# Fitting a minibinder to a histidine-containing phosphotransfer protein

The binder covers a mostly helical surface of a plant histidine-containing phosphotransfer protein, where hydrophobic side chains lie between a polar loop and a serine-rich stretch of helix.

Target sequence: MNSNQLQHQVLYMRRSLFDQGYLDSEQLIQLEDLQDDANPNFVEEVVSLFYSDSARLIQNIEQTLSNRPVDFSRLDDILHQFKGSCSSIGAKKVKDACSQFREYCNAGNAEGCSRSFQLIKQEYETLRRRLESYFQMVKQAKAA

Starting minibinder, 64 residues: MEEEIEELRKMLLKELREMRDEANEKIKEAGGDKKEKEAIKIAFLRGFAGKVAAFEDIKEKAER

Predicted structure:
């Protein structure tokens, strides 16, 4: 692809992420406002930290759900952190799934928690793949 | 109500910029210490995420 085609593909991928609910445009634009000439990699740095934080939080949820009795208070705390981490980059779909999961957690509904965990893992992996593709395209468009 | 949320967003952005600049300064001061730099980045992310989440909670309550 030439430079114009790459830039169009970036805009298309970005619009798709908003339209499908994976990213909140207001929150992503807010993050992007912090990237400037003095901080040229800021967005990618925050997104990279989001990936590692998400992996840790998902592992912690899995461990907590595997214990008996289920520690719903700890689970709620982890989900609060995860929801907050999602807000840093505008990860709307995963953030909404965290909110739903917290409702089951507050109700002490272990079965609902297990179903919500499978959903969050699926939504996060989809988001991660989509974001990695998006930022790779952004990088290619910059280099062209 | 929308004007009040927008003013809070401007204050949030100002705070986030200050946090970013402070984290960058601390990372420079850490030199080649990779463990210290990673700890600074994690603390920054946690603080950044907390500020954004608090603002979003205020916004959600105002929209009810």
């Amino acid at each position: 692809m030439n430079s114009n085609q790459l830039q169009h593909q970036v805009l298309y991928m970005r619009r798709s992420l908003f339209d499908q609910g994976y990213l909140d445009s207001e929150q992503l634009i807010q993050l992007e406002d912090l990237q400037d000439d003095a901080n040229p990699n800021f967005v990618e740095e925050v997104v990279s930290l989001f990936y590692s934080d998400s992996a840790r939080l998902i592992q912690n949820i899995e461990q907590t759900l595997s214990n008996r009795p289920v520690d719903f208070s700890r689970l709620d705390d982890i989900l609060h952190q995860f929801k907050g981490s999602c807000s840093s980059i505008g990860a709307k779909k995963v953030k909404d799934a965290c909110s739903q999961f917290r409702e089951y957690c507050n109700a002490g509904n272990a079965e609902g928690c297990s179903r919500s965990f499978q959903l969050i893992k699926q939504e996060y992996e989809t988001l991660r793949r989509r974001l990695e593709s998006y930022f790779q395209m952004v990088k290619q468009a910059k280099a062209a | 109500m929308e004007e009040e949320i927008e003013e809070l967003r401007k204050m949030l952005l100002k705070e986030l910029r200050e946090m970013r600049d402070e984290a960058n300064e601390k990372i420079k001061e850490a030199g080649g210490d990779k463990k210290e730099k990673e700890a600074i980045k994690i603390a920054f992310l946690r603080g950044f995420a907390g500020k954004v989440a608090a603002f979003e909670d205020i916004k959600e309550k105002a929209e009810r």

All structures and binding outcomes here are computed estimates, and none has been measured. Each trial changes the best binder so far, called the reference.

## Trial 1: F55Y and E56A

Problem: Would swapping in F55Y and E56A upgrade binding?

Solution: No, a downgrade is predicted. On the binder's second helix, Glu56 hydrogen-bonds to and packs against target Gln27, which alanine hardly reaches. Binder Tyr55 only grazes the target. Lost packing may be responsible, though the changes are not tested separately.

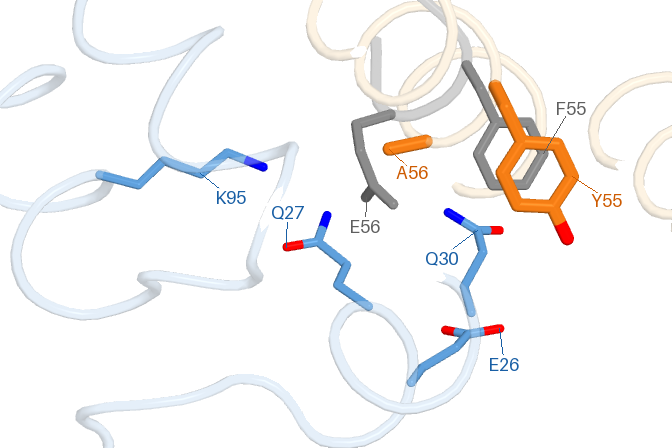
E56A and F55Y, with old side chains gray, new ones orange, and target Glu26, Gln27, Gln30 and Lys95 blue. Throughout, dashed lines are the polar contacts of just the one model drawn; the discussion ignores those that don't recur across predictions.

## Trial 2: N24M, L45I and E56V

Problem: How does the N24M, L45I, E56V variant compare with the reference in affinity?

Solution: It is a close match in the prediction, and the reference stays. The binder gives up hydrogen bonds to target Asn39 and Gln27, and contact with target Asp53. Its Val56 still rests against Gln27, suggesting that packing there matters more than hydrogen bonding.

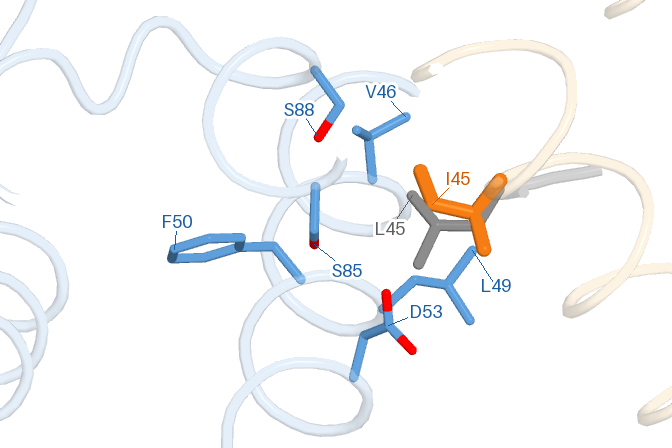
L45I with target Val46, Leu49, Phe50 and Asp53.

## Trial 3: N24L and F48W

Problem: What would you expect N24L and F48W to do to binding?

Solution: They are predicted to weaken it greatly. Binder Phe48 nestles among target Leu31, Leu34, Phe42 and Ser88. Tryptophan trades Leu34 and Phe42 for target Val46, perhaps because its double ring fits poorly. Binder Leu24 also cannot hydrogen-bond to target Asn39, so either change may contribute.

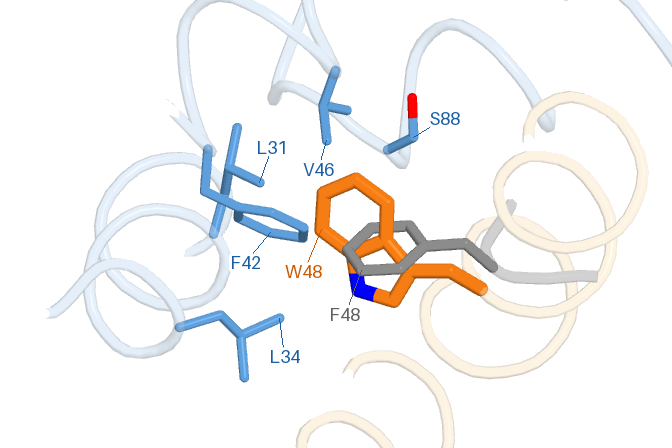
F48W among target Leu31, Leu34, Phe42, Val46 and Ser88.

## Trial 4: D21F, L45V and A53L

Problem: What outcome would you anticipate from D21F, L45V and A53L?

Solution: A steep decline in computed binding. Binder Phe21 finds no steady partner, Val45 exchanges target Asp53 for Val46, and binder Leu53 meets target Lys83 and Gly84. Binder Phe48 loses target Phe42, so the added bulk may disturb how the helix sits.

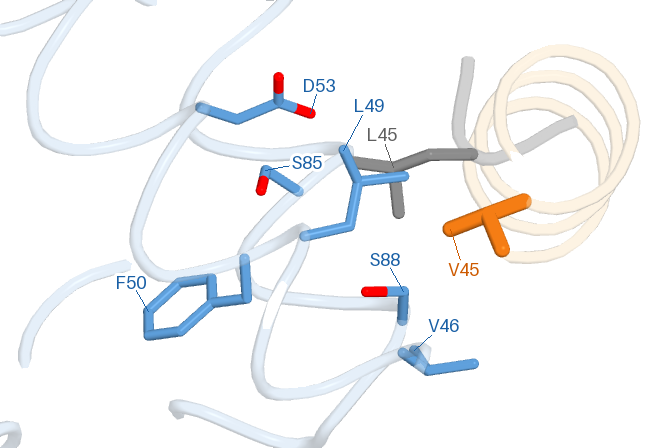
L45V with target Val46, Leu49 and Asp53.

## Trial 5: L45A, A49F and E56F

Problem: Tighter or looser binding after L45A, A49F and E56F?

Solution: Tighter, as modelled, and all three enter the reference. Where alanine made only glancing contact, binder Phe49 reaches target Leu49, Phe50, Asp53, Ser85 and Ser88. Shrinking binder position 45, one turn away, may make room for the ring. Binder Phe56 covers target Gln27 and Ser87. The gain belongs to the set.

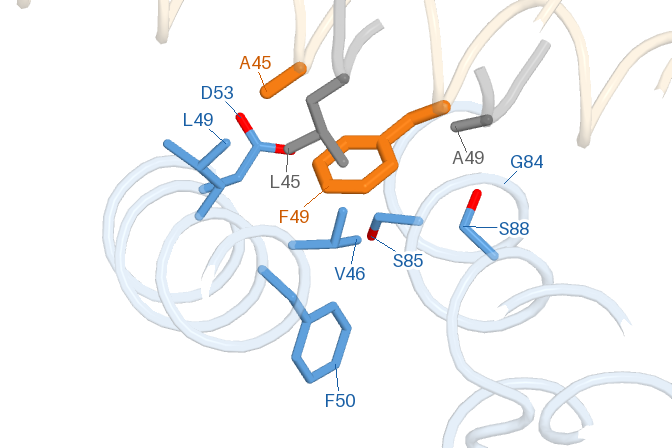
A49F and L45A with target Leu49, Phe50, Asp53, Ser85 and Ser88.

## Trial 6: K41R

Problem: Suppose someone swaps in K41R. Is that an upgrade?

Solution: No, the prediction is more of a wash, and lysine stays. Both positively charged side chains merely brush target Leu49.

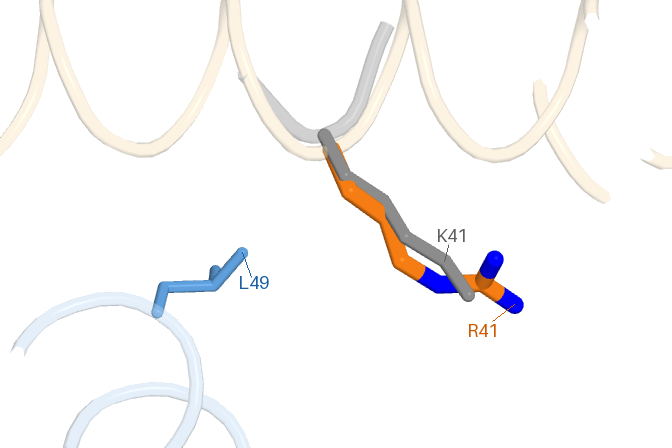
K41R beside target Leu49.

## Trial 7: A53S

Problem: How does A53S compare with the reference in affinity?

Solution: It is predicted to outperform the reference, and replaces it. Alanine packs against target Gly84, whereas serine only skims Gly84 and His80, and binder Phe49 loses target Leu49. A small hydroxyl may suit this polar edge, but the contacts do not explain the gain.

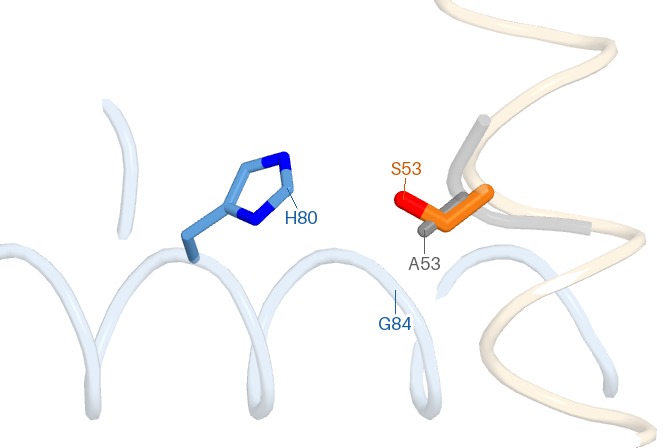
A53S beside target His80 and Gly84.

## Trial 8: N24T

Problem: What, if anything, should N24T do to binding strength?

Solution: Probably nothing, by the prediction, so asparagine stays. Threonine preserves the first helix's hydrogen bond to Asn39 in the target's loop, which may be why it is tolerated.

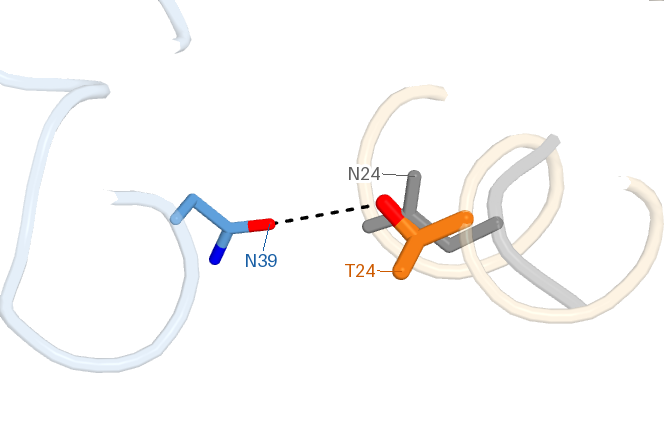
N24T beside target Asn39.

## Trial 9: R17Q, A45I and F49P

Problem: If you try R17Q, A45I and F49P, what do you anticipate?

Solution: A large predicted decline. Binder Ile45 gains contacts, but Gln17 nearly lets go of target Leu34, and binder Pro49 loses target Phe50, Asp53 and Ser85. Proline also lacks the backbone hydrogen-bond donor a helix needs, making it a likely contributor.

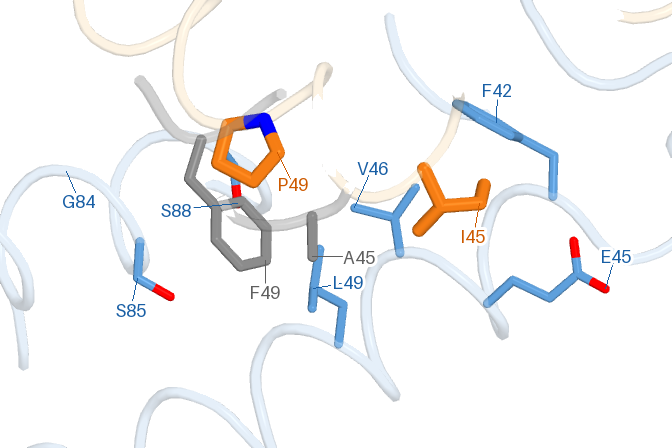
F49P and A45I with target Phe42, Glu45, Val46, Leu49 and Ser88.

## Trial 10: F56H

Problem: Tighter or looser after F56H?

Solution: Neither, really, as computed, and phenylalanine stays. Histidine covers the same target residues, Gln27 and Ser87. Its extra hydrogen bond to Gln27 may only repay the cost of shedding water.

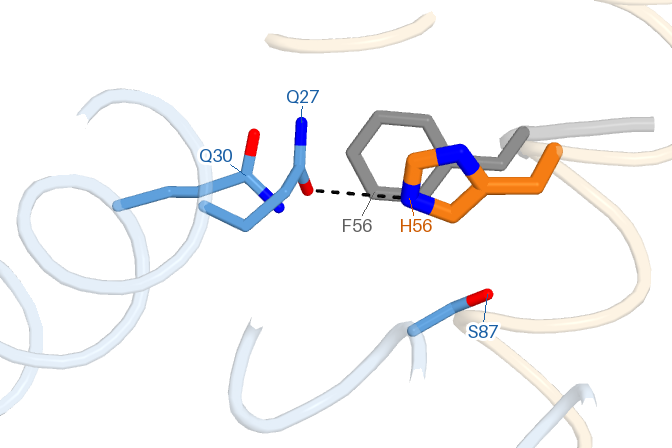
F56H with target Gln27, Gln30 and Ser87.

## Trial 11: L12I and R20Y

Problem: Would L12I with R20Y be an upgrade?

Solution: No, a severe downgrade is predicted. Binder Arg20 hydrogen-bonds to the target's Leu34 backbone, forms a salt bridge with its Asp36, and lies against its Asn39 and Phe42. Binder Leu12 scarcely meets the target, so losing arginine seems the likelier cause. The variant cannot be placed reliably, leaving its contacts unknown.

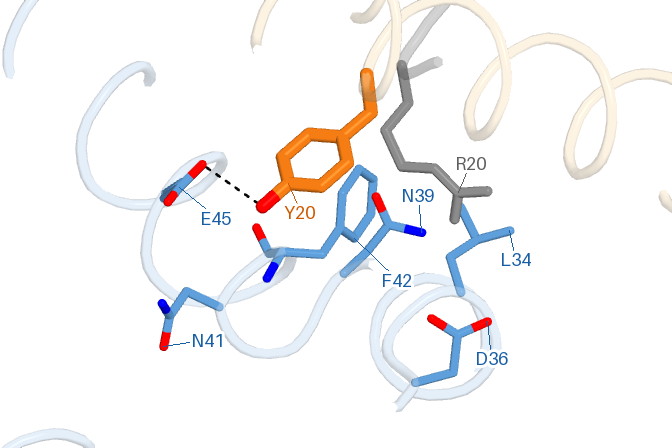
R20Y with target Leu34, Asp36, Asn39 and Phe42.

## Trial 12: L16F

Problem: How does the affinity of L16F compare with the reference?

Solution: Its predicted affinity falls far short. Either side chain contacts target Leu34, but binder Phe48 now trades target Phe42 for Val46. Extra bulk on the first helix may upset the second helix's packing.

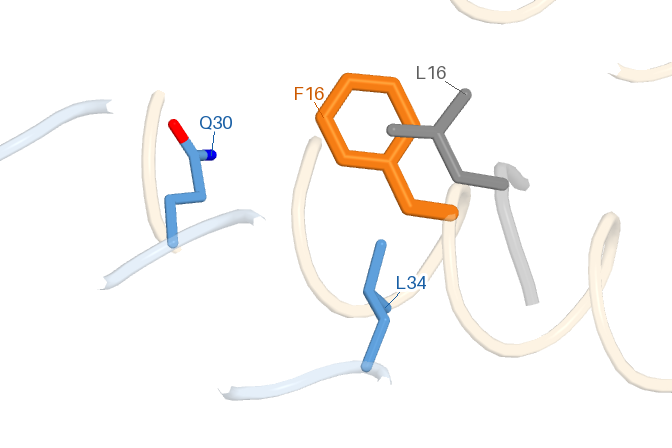
L16F beside target Gln30 and Leu34.

## Trial 13: F49W

Problem: What would you expect F49W to do to binding?

Solution: Probably weaken it, according to the prediction. Tryptophan keeps target Phe50, Ser85 and Ser88, adds Val46, and hydrogen-bonds to Asp53 instead of packing against it. These contacts do not explain the loss, though the larger ring may fit less comfortably.

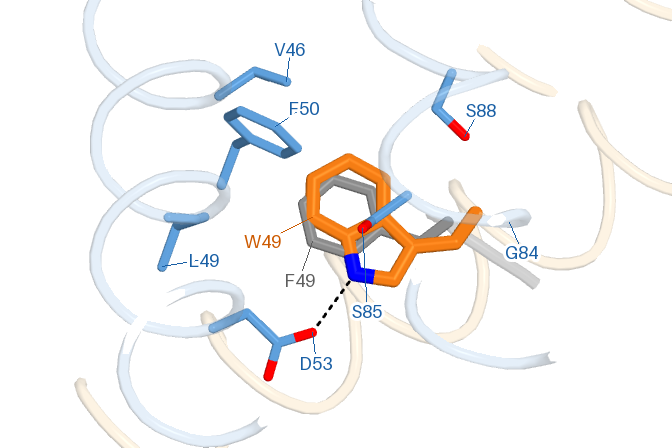
F49W among target Val46, Phe50, Asp53, Ser85 and Ser88.

## Trial 14: N24K, K41W and F49L

Problem: What outcome do you anticipate for N24K, K41W and F49L?

Solution: A sharp decline in modelled binding. Binder Lys24 and Trp41 have no steady partners, and binder Leu49 misses target Phe50 and Ser85. The binder shifts, and its hydrogen bonds to target Asn39 and the Leu34 backbone are gone. No single change can be blamed.

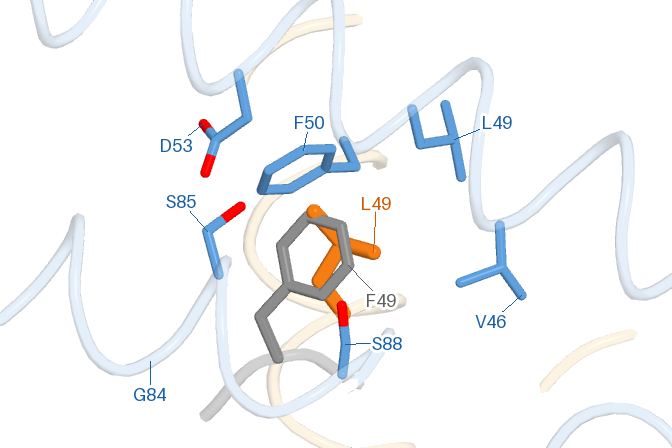
F49L with target Leu49, Phe50, Asp53, Ser85 and Ser88.

## Trial 15: L16A

Problem: Tighter or looser binding after L16A?

Solution: Far looser, as predicted. Alanine still touches target Leu34, but binder Leu13 and Arg17 lose that residue, and Arg20 loses its hydrogen bond to it. Since phenylalanine also fares badly, leucine's size and shape appear to matter.

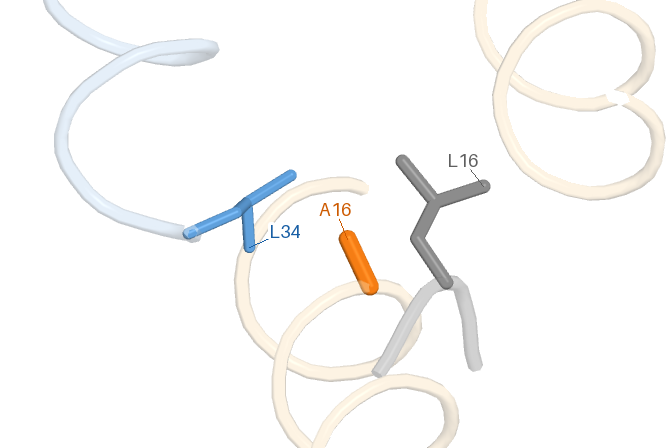
L16A beside target Leu34.

## Trial 16: F48Y and D57I

Problem: Suppose F48Y and D57I go in together. Is that an upgrade?

Solution: Yes, a predicted upgrade, and both join the reference. Binder Tyr48 keeps target Leu31, Leu34 and Phe42, trades Ser88 for Val46, and hydrogen-bonds to target Gln30. Binder Ile57 packs against target His80, which aspartate hardly reached. Either change may help. The binder also shifts: its residues 13, 16 and 17 leave target Leu34, and its Asn24 bonds to target Asp36.

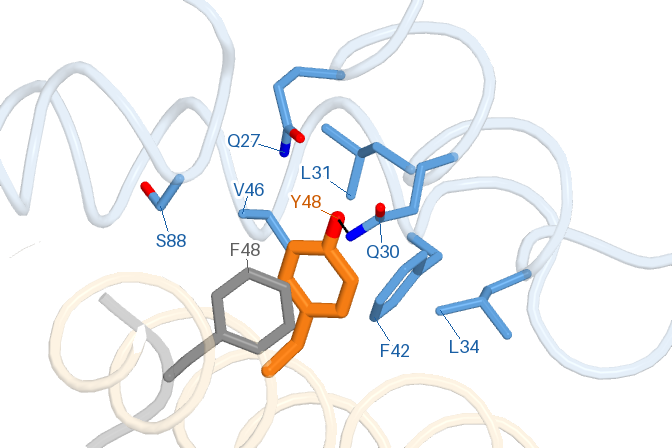
F48Y among target Gln30, Leu31, Leu34, Phe42 and Val46.

## Trial 17: N24K, F44L and E60D

Problem: How does the N24K, F44L, E60D variant compare in affinity?

Solution: It is computed to fall far short of the reference, in a different pose. Binder Glu60 touches target His80 and forms salt bridges with Lys83 and Arg102, while the shorter aspartate holds none of them. Binder Lys24 loses target Asp36, and binder Leu44 moves from target Phe42 to Leu49. These losses could be causes or consequences of the move.

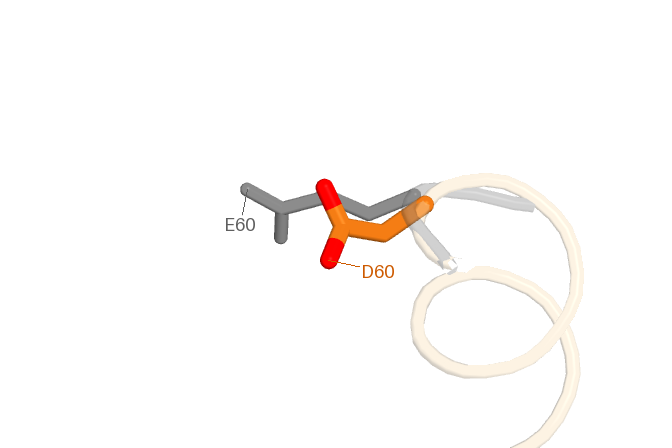
E60D, with the old binder laid onto the new pose and no target residue close enough to draw.

## Trial 18: K10E, N24T and K41R

Problem: What should K10E, N24T and K41R do to binding strength?

Solution: They are predicted to weaken it greatly. Binder Thr24 lacks asparagine's hydrogen bond to target Asp36, while binder Arg41 moves from target Asn39 to Ala38 and Pro40. Both changes were neutral alone, so the reference's shifted pose may be less forgiving. The charge reversal at binder position 10 could also matter, despite making no steady contact.

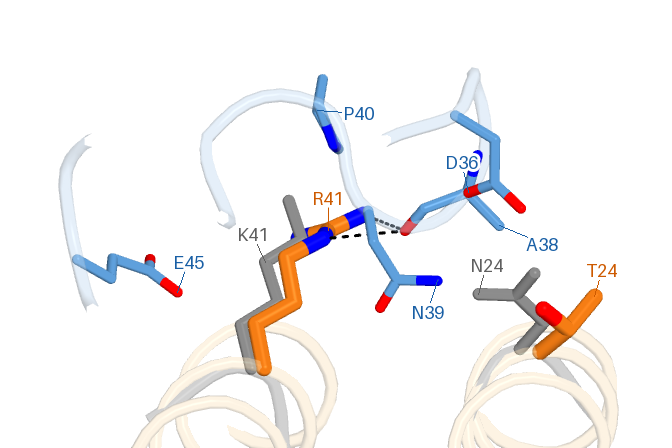
K41R and N24T with target Asp36, Ala38, Asn39 and Pro40.

## What this target wants

The best design carries L45A, F48Y, A49F, A53S, E56F and D57I. It has a confidently modelled interface and is predicted to bind far better than the start.

Final sequence: MEEEIEELRKMLLKELREMRDEANEKIKEAGGDKKEKEAIKIAFARGYFGKVSAFFIIKEKAER

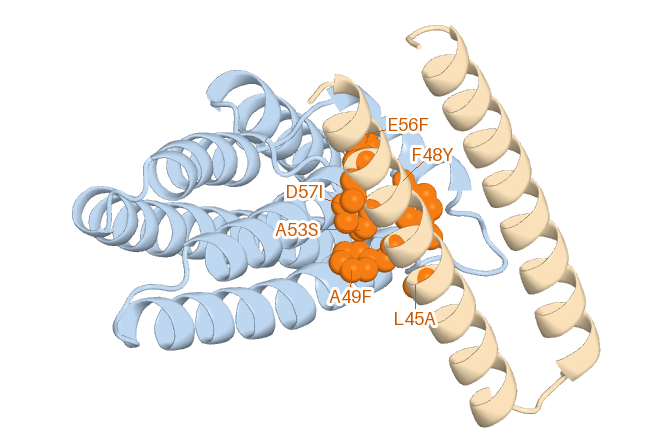
The final complex, with the target pale blue, the binder pale orange, and changed side chains as orange spheres.

The predictions favor two single-ring aromatics at the center of the binder's second helix. Tyr48 lies against target Leu31, Leu34 and Phe42 and bonds to Gln30. Binder Phe49 spans target Phe50, Asp53, Ser85 and Ser88. Small binder residues, Ala45 and Ser53, flank the pair. Farther along, phenylalanine or histidine at binder position 56 covers target Gln27, binder Ile57 meets target His80, and binder Glu60 reaches target Lys83 and Arg102.

On the first helix, the predictions favor keeping Leu16, Arg20 and Asn24, although their contacts vary with the pose. The clearest changes to avoid in the binder are alanine or phenylalanine at 16 and tryptophan at 49. Tyrosine at 20, lysine at 24, tryptophan at 48, proline or leucine at 49, leucine at 53 and aspartate at 60 also look unfavorable, though each is seen only alongside other changes.